The target was ribonuclease H from Cyanobacteriota, possibly a single domain of it. The binding site lay on a stretch of β-strands and adjoining loops, mixing hydrophobic and charged side chains.

Target sequence: MNETTNELVENMPREQRVGQLRNLIETLHIADEVANKGYLITSSELADLMDINASAVTSRGDHWVWRNWVVSRVRREGNQSAIRFC

Starting antibody Fv: VH: QVQLPESGPRLVKPSETLSLTCSVSGESINSSSYAWTWIRQHPGKGLEWIGNIDHTGNTNYSPSLKTRLTISIDTSKNQFYLRLNSATAADTAVYYCARALILEYDDRKIPIGIDVWGQGTTVTVSS VL: DIVMTQSPLSLPVTPGEPASISCRSSQSVMSEYGVNFLDWYLQKPGQSPQLLIYLGKIRASGVPDRFSGSGSGTYFTLKISRVEAEDVGVYYCMQSFQTPSTFGQGTKVEIK

Folding the sequences together gives this model.
């Protein structure tokens, strides 16, 4: 019954699970700061923040929802994009 | 600079088909970034959404007009079209073509903010 | 259909002063992720409408920062921090949460 988490996460020691939660919280704080300050970040920086491949970011449309934010491509520059959070 | 001029007959007789063309310039209509939209404004009144179409031909129609309404697209001509059958005096309005942003929401593509509008063309339905 | 109701319907303003327009929907236009499908448009005299704000709070490209949108769910506000003469016209809210998309009846802003 691993419907909400993968099996590896459920089998981890509590200290490792708390450490992963701290990393998540840090990621959410970064995203919130980017949104609140109106910073632009690159598509590769966004991929790093989300811990996914850059191709997963660049294959998205110009506006899409990630967690509590709308992620928008402001302009394209070759294989990179300038990204805004809202 | 993107422009969306509307064209078509200004006078339509009752029961005939209202047909308009939107000619998109300054960008390709063959893009997954946008939905192509028709809106109208009745004399002295507010705005009414008619429907939209994406570059693949997928449409959404106002339910009140759906049985009479066809929106189509020709990416090779960079144009999209409005056809409203069985016109009545209630169809008299200024018609706008417009470009809507697309939000990817889960697995769906939802037209949102209408960021570029044509200049509008007045269509009168009168005998 | 979701009915959008604007208030006031007429808003005389003095340049340099703030202005505020409200928009109420007959049912929520907010998704389960908290995204509000609510836009604001301005139609200046003799012109086509232009987008000011989308998704409740995001300013469209080229829109001055004196315009701001706020609100959630069923109640939304457009604010102009310092009205300029060029801001006159009819303001419309619109929801795109449910088909058909629907507009408010408009708020006419004019210099008194």

All structures and binding outcomes here were predicted in silico by a model, and none was measured. Antibody residues are marked VH or VL and numbered sequentially along each chain.

Initially, CDR-H3 lay along target H63, W64 and V65, CDR-H1 reached target D62, and CDR-L2 covered target V70 and C86. Each candidate was made from the best design so far, the template, and compared with it.

## Candidate 1

VH L103M + VH Y105I scored far below the template. In CDR-H3, VH L103 had rested against target H63, W64 and V65, and VH Y105 against V65. The candidate could not be placed reliably, so its contacts were unknown. Exchanging a branched leucine for flexible methionine while removing an aromatic ring may have loosened the fit.

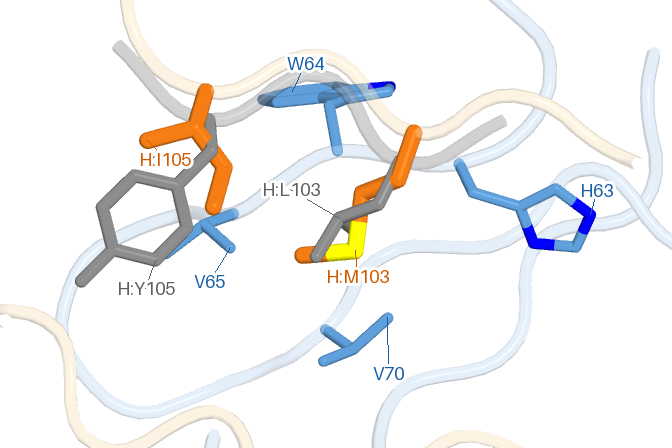
VH L103M + VH Y105I beside target H63, W64, V65 and V70, with old side chains gray, new ones orange and target residues blue. Here and below, any dashes link polar atoms that lie close in one sampled model; a bond that most other predictions lack is treated as absent in the text.

## Candidate 2

VH L103M + VL Y33Q was predicted to bind worse. VL Y33, in CDR-L1, had only grazed target R67 and N68. Again no dependable pose emerged. The recurring methionine cast suspicion on VH 103, although it was never tested alone.

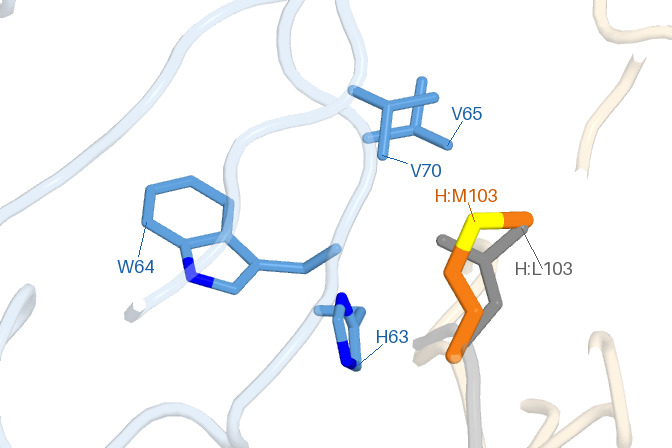
VH L103M near target H63, W64, V65 and V70.

## Candidate 3

The calculation strongly disfavored VH L103K + VL Y33F, and left the binding geometry uncertain. Phenylalanine removed only a hydroxyl at the edge of the site. Lysine brought a charge to leucine's largely nonpolar patch, which seemed the likelier liability.

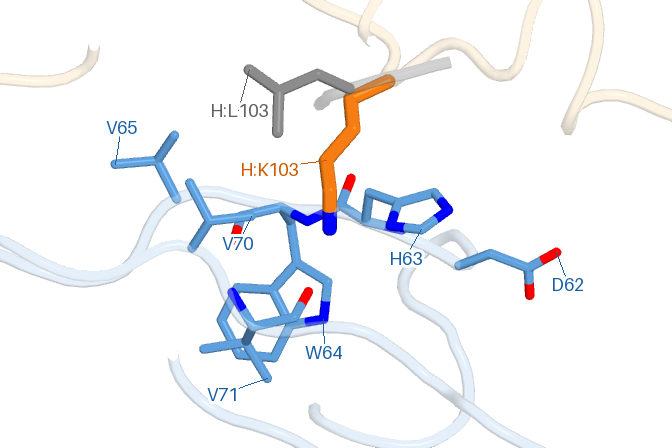
VH L103K, overlaid on the template's pose, with target D62 to V65, V70 and V71.

## Candidate 4

VL Y54F + VL I58V was predicted to be neutral, and the template stayed. At framework position VL 54, phenylalanine lay against target H63, which tyrosine had merely brushed. The shorter valine in CDR-L2 kept target C86 but lost V70, which VH L103 now reached. These shifts may have balanced out.

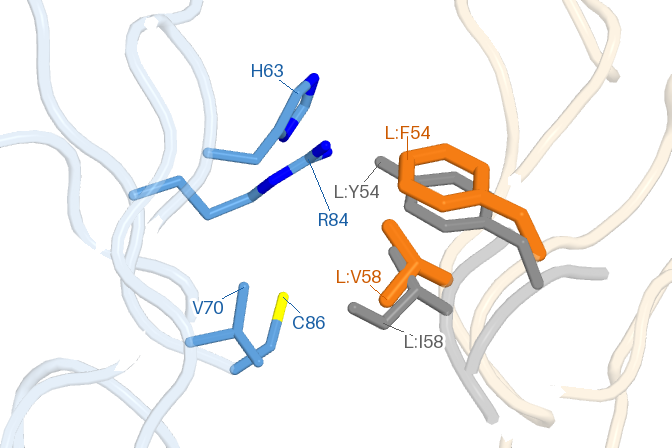
VL Y54F + VL I58V with target H63, V70, R84 and C86.

## Candidate 5

VH E104P + VL L55F was predicted to be severely damaging. VH E104 had formed a salt bridge with target R60, leaned on R60 and W64, and hydrogen-bonded to the G61 backbone. Its own backbone paired with target H63 and V65, while VL L55 touched V70. No trustworthy pose remained. Proline lacks both a carboxylate and a backbone NH, so it plausibly disrupted this strand-like pairing.

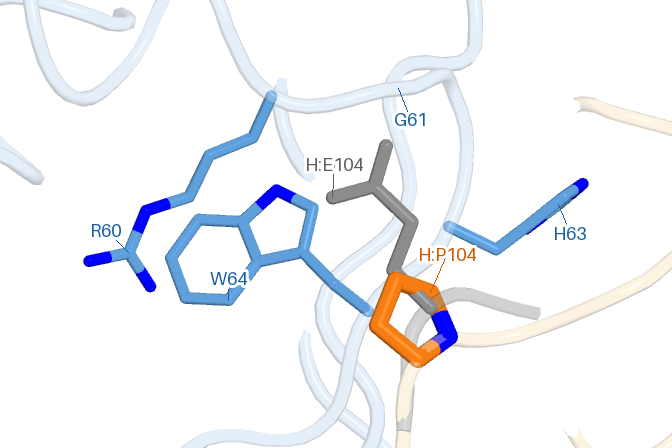
VH E104P with target R60, G61, H63 and W64.

## Candidate 6

VH I102L + VL L55V scored below the template. Either side chain at VH 102, in CDR-H3, only skimmed target H63. Valine at VL 55 lost leucine's steady contact with target V70, probably for lack of reach. New contacts from VH L103 to V70 and from VH I112 to H63 apparently did not compensate.

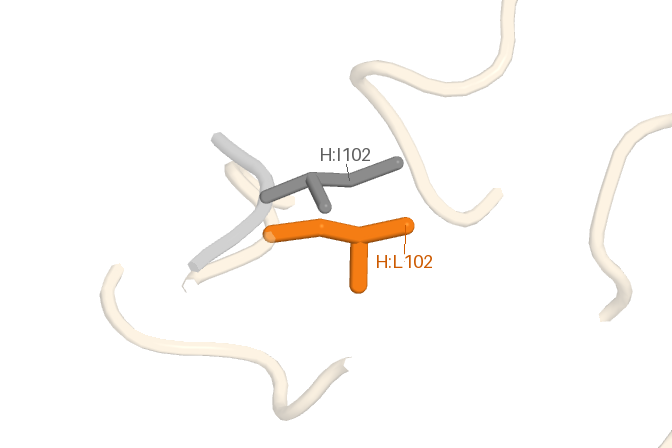
VH I102L, with no target residue close enough to be drawn.

## Candidate 7

VL V35I + VL Y54W was predicted to bind better and became the template. Valine in CDR-L1 had scarcely reached target V65, and tyrosine had scarcely reached target H63. Isoleucine and tryptophan each settled against those residues. The larger hydrophobic side chains probably filled slack at the interface, though their separate shares were unknown.

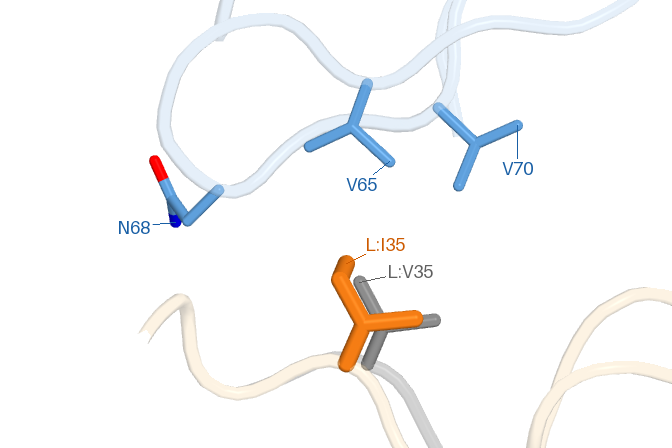
VL V35I with target V65, N68 and V70.

## Candidate 8

VH L103Y + VL W54F scored far below the new template. VH L103 had been nestled among target H63, W64, V65 and V70, with VL W54 against H63. The model found no convincing arrangement for the candidate. Phenylalanine at VL 54 had been tolerated in candidate 4, which suggested that the bulky tyrosine was the greater problem.

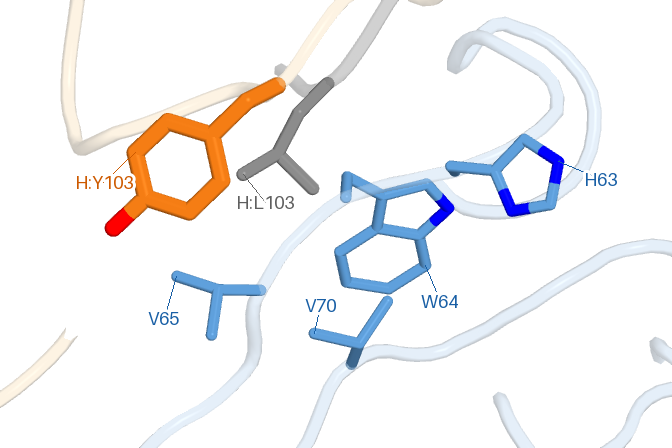
VH L103Y with target H63, W64, V65 and V70.

## Candidate 9

VH L101Y + VL L55F was predicted to be deleterious. Like the leucines before them, the CDR-H3 tyrosine contacted target H63 and the phenylalanine contacted target V70. VL I35 gained target W69 and V70, while VL I58 lost V70. The rings may have displaced their neighbors, but the contacts gave no clear explanation.

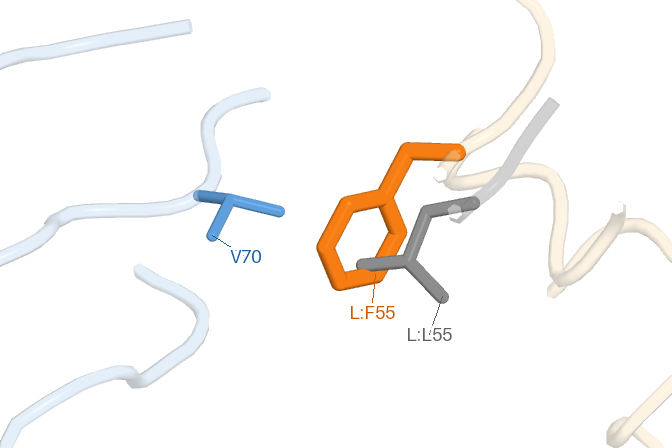
VL L55F beside target V70.

## Candidate 10

The calculation favored VH S33N + VL Y33H, and both changes were carried forward. In CDR-H1, serine had hydrogen-bonded to target D62; asparagine bonded to its backbone and also lay against the residue. Histidine kept the contact that VL Y33 by then made with target V65 and added a hydrogen bond to the R67 backbone. Both polar side chains appeared to suit loops with accessible backbone groups.

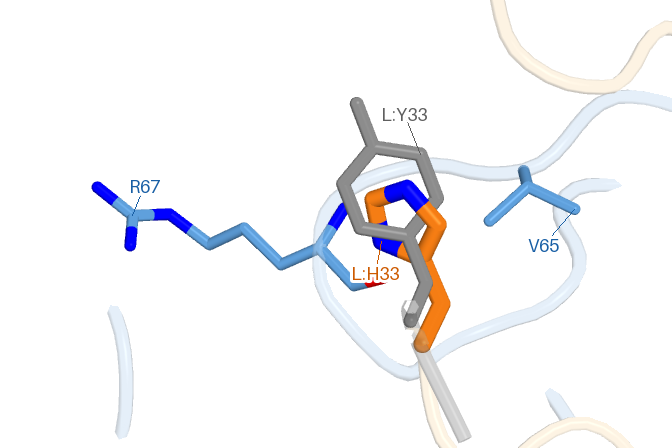
VL Y33H with target V65 and R67.

## Candidate 11

VH Y105F + VL I58F was predicted to bind worse. The replaced positions kept their partners: target V65 for VH 105, and V70 and C86 for VL 58. However, VL H33 lost its bond to the target R67 backbone, and VL L55 came away from V70. Added bulk at VL 58 or the missing hydroxyl may have shifted the light chain's fit.

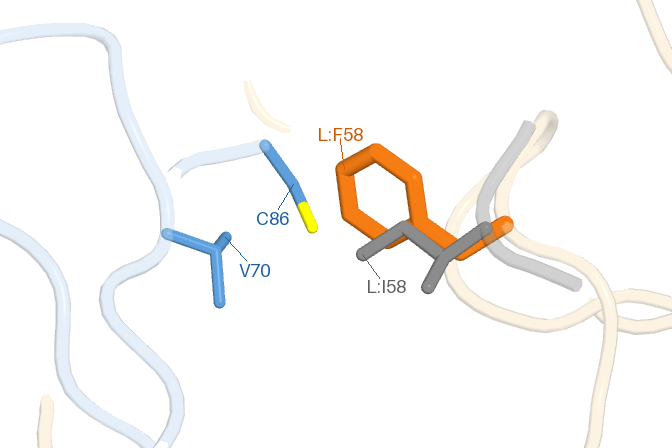
VL I58F with target V70 and C86.

## Candidate 12

VL I35L + VL L55R was heavily disfavored by the calculation. Leucine retained target V65 and added V70, and arginine still lay against V70. Elsewhere, VH L101 lost target H63 and VL I58 lost V70. A long, charged side chain on this hydrophobic spot was a plausible cause, though the leucine could have contributed.

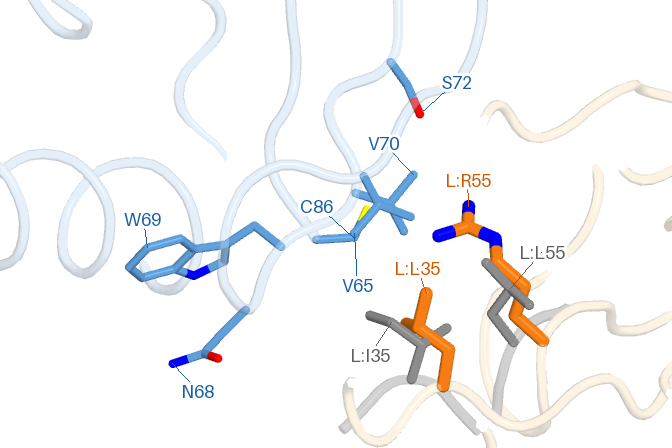
VL I35L + VL L55R with target V65, N68, W69, V70, S72 and C86.

## Candidate 13

VH L103I + VL I35P scored below the template. Isoleucine held target H63, W64 and V65 but missed V70. Proline still touched target V65, yet nearby VL H33 lost both V65 and its bond to the R67 backbone. Proline may have reshaped CDR-L1, and isoleucine's different branching may have fitted less well.

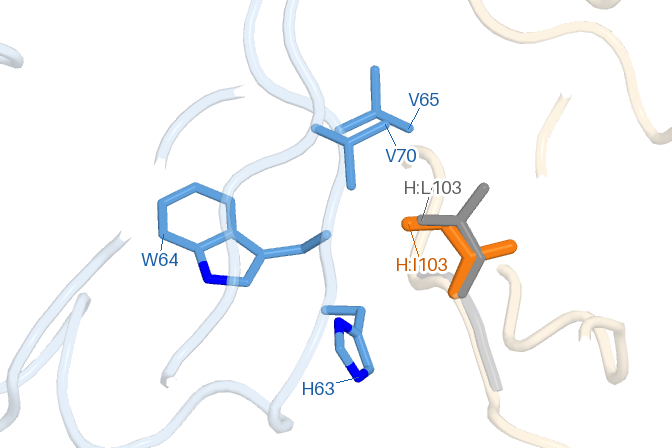
VH L103I with target H63, W64, V65 and V70.

## Candidate 14

VH N33S + VL W54Y, which restored two starting residues, was predicted to be damaging. Serine hydrogen-bonded to target D62 without asparagine's snug contact or backbone bond. Tyrosine again only grazed target H63. This supported the value of the asparagine and tryptophan together, without separating them.

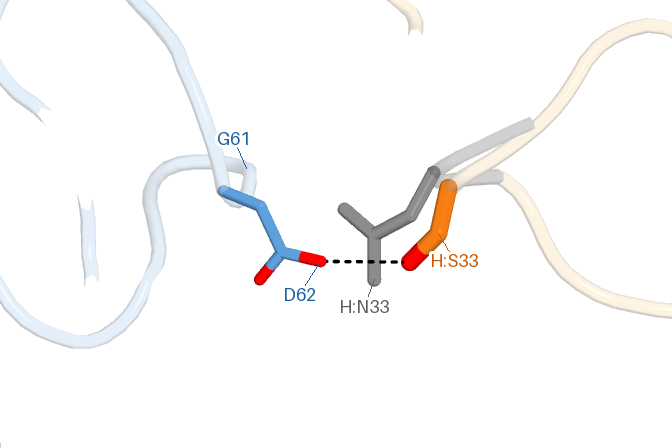
VH N33S with target G61 and D62.

## Candidate 15

VL H33R + VL I58N scored above the template and replaced it. Arginine gave up histidine's contacts with target V65 and R67, and hydrogen-bonded to N68 through backbone instead. Asparagine kept target C86 but released V70, while VL W54 extended onto C86. The light chain may have reseated more comfortably, although these trades did not fully explain the gain.

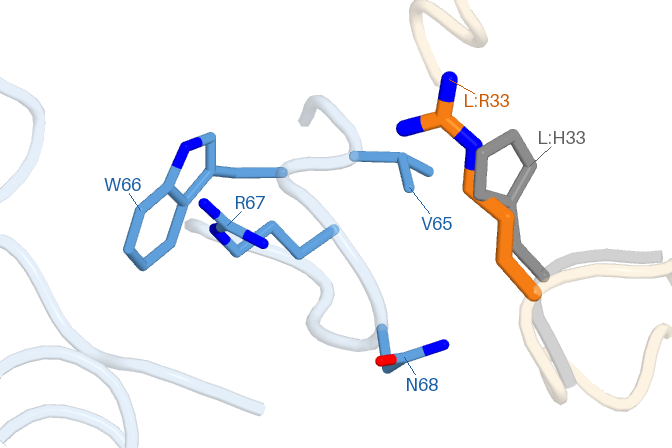
VL H33R with target V65, W66, R67 and N68.

## What the target asks of a binder

Candidate 15 was the best overall, with a confidently modelled interface and far better predicted binding than the start. It carried VH S33N + VL Y33R + VL V35I + VL Y54W + VL I58N.

Final sequence: VH: QVQLPESGPRLVKPSETLSLTCSVSGESINSSNYAWTWIRQHPGKGLEWIGNIDHTGNTNYSPSLKTRLTISIDTSKNQFYLRLNSATAADTAVYYCARALILEYDDRKIPIGIDVWGQGTTVTVSS VL: DIVMTQSPLSLPVTPGEPASISCRSSQSVMSERGINFLDWYLQKPGQSPQLLIWLGKNRASGVPDRFSGSGSGTYFTLKISRVEAEDVGVYYCMQSFQTPSTFGQGTKVEIK

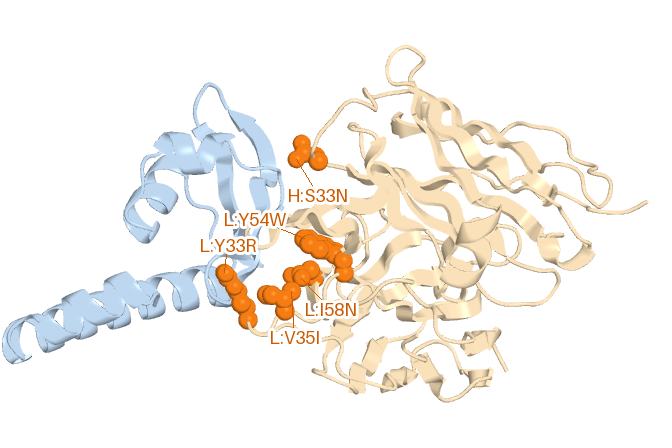
The final complex, with the target pale blue, the binder pale orange and side chains that differ from the start as orange spheres.

Because changes came in pairs, preferences at single positions remained inferences. The predictions favored an unchanged CDR-H3 core, with VH L103 among target H63, W64, V65 and V70, flanked by VH L101 on H63 and VH Y105 on V65. VH E104 kept its hydrogen bonds to the target backbone, though its salt bridge was absent from the final model.

Around that core, the calculation favored a large aromatic at VL 54 over target H63 and C86, and medium aliphatic side chains, VL I35 and VL L55, at V70. Polar residues suited the edges: VH N33 at target D62, histidine or arginine at VL 33 by R67 and N68, and VL N58 at C86.

The predictions argued against replacing VH L103, putting proline at VH 104 or VL 35, adding aromatic bulk at VH 101 or VL 58, and making VL 55 shorter, aromatic or charged.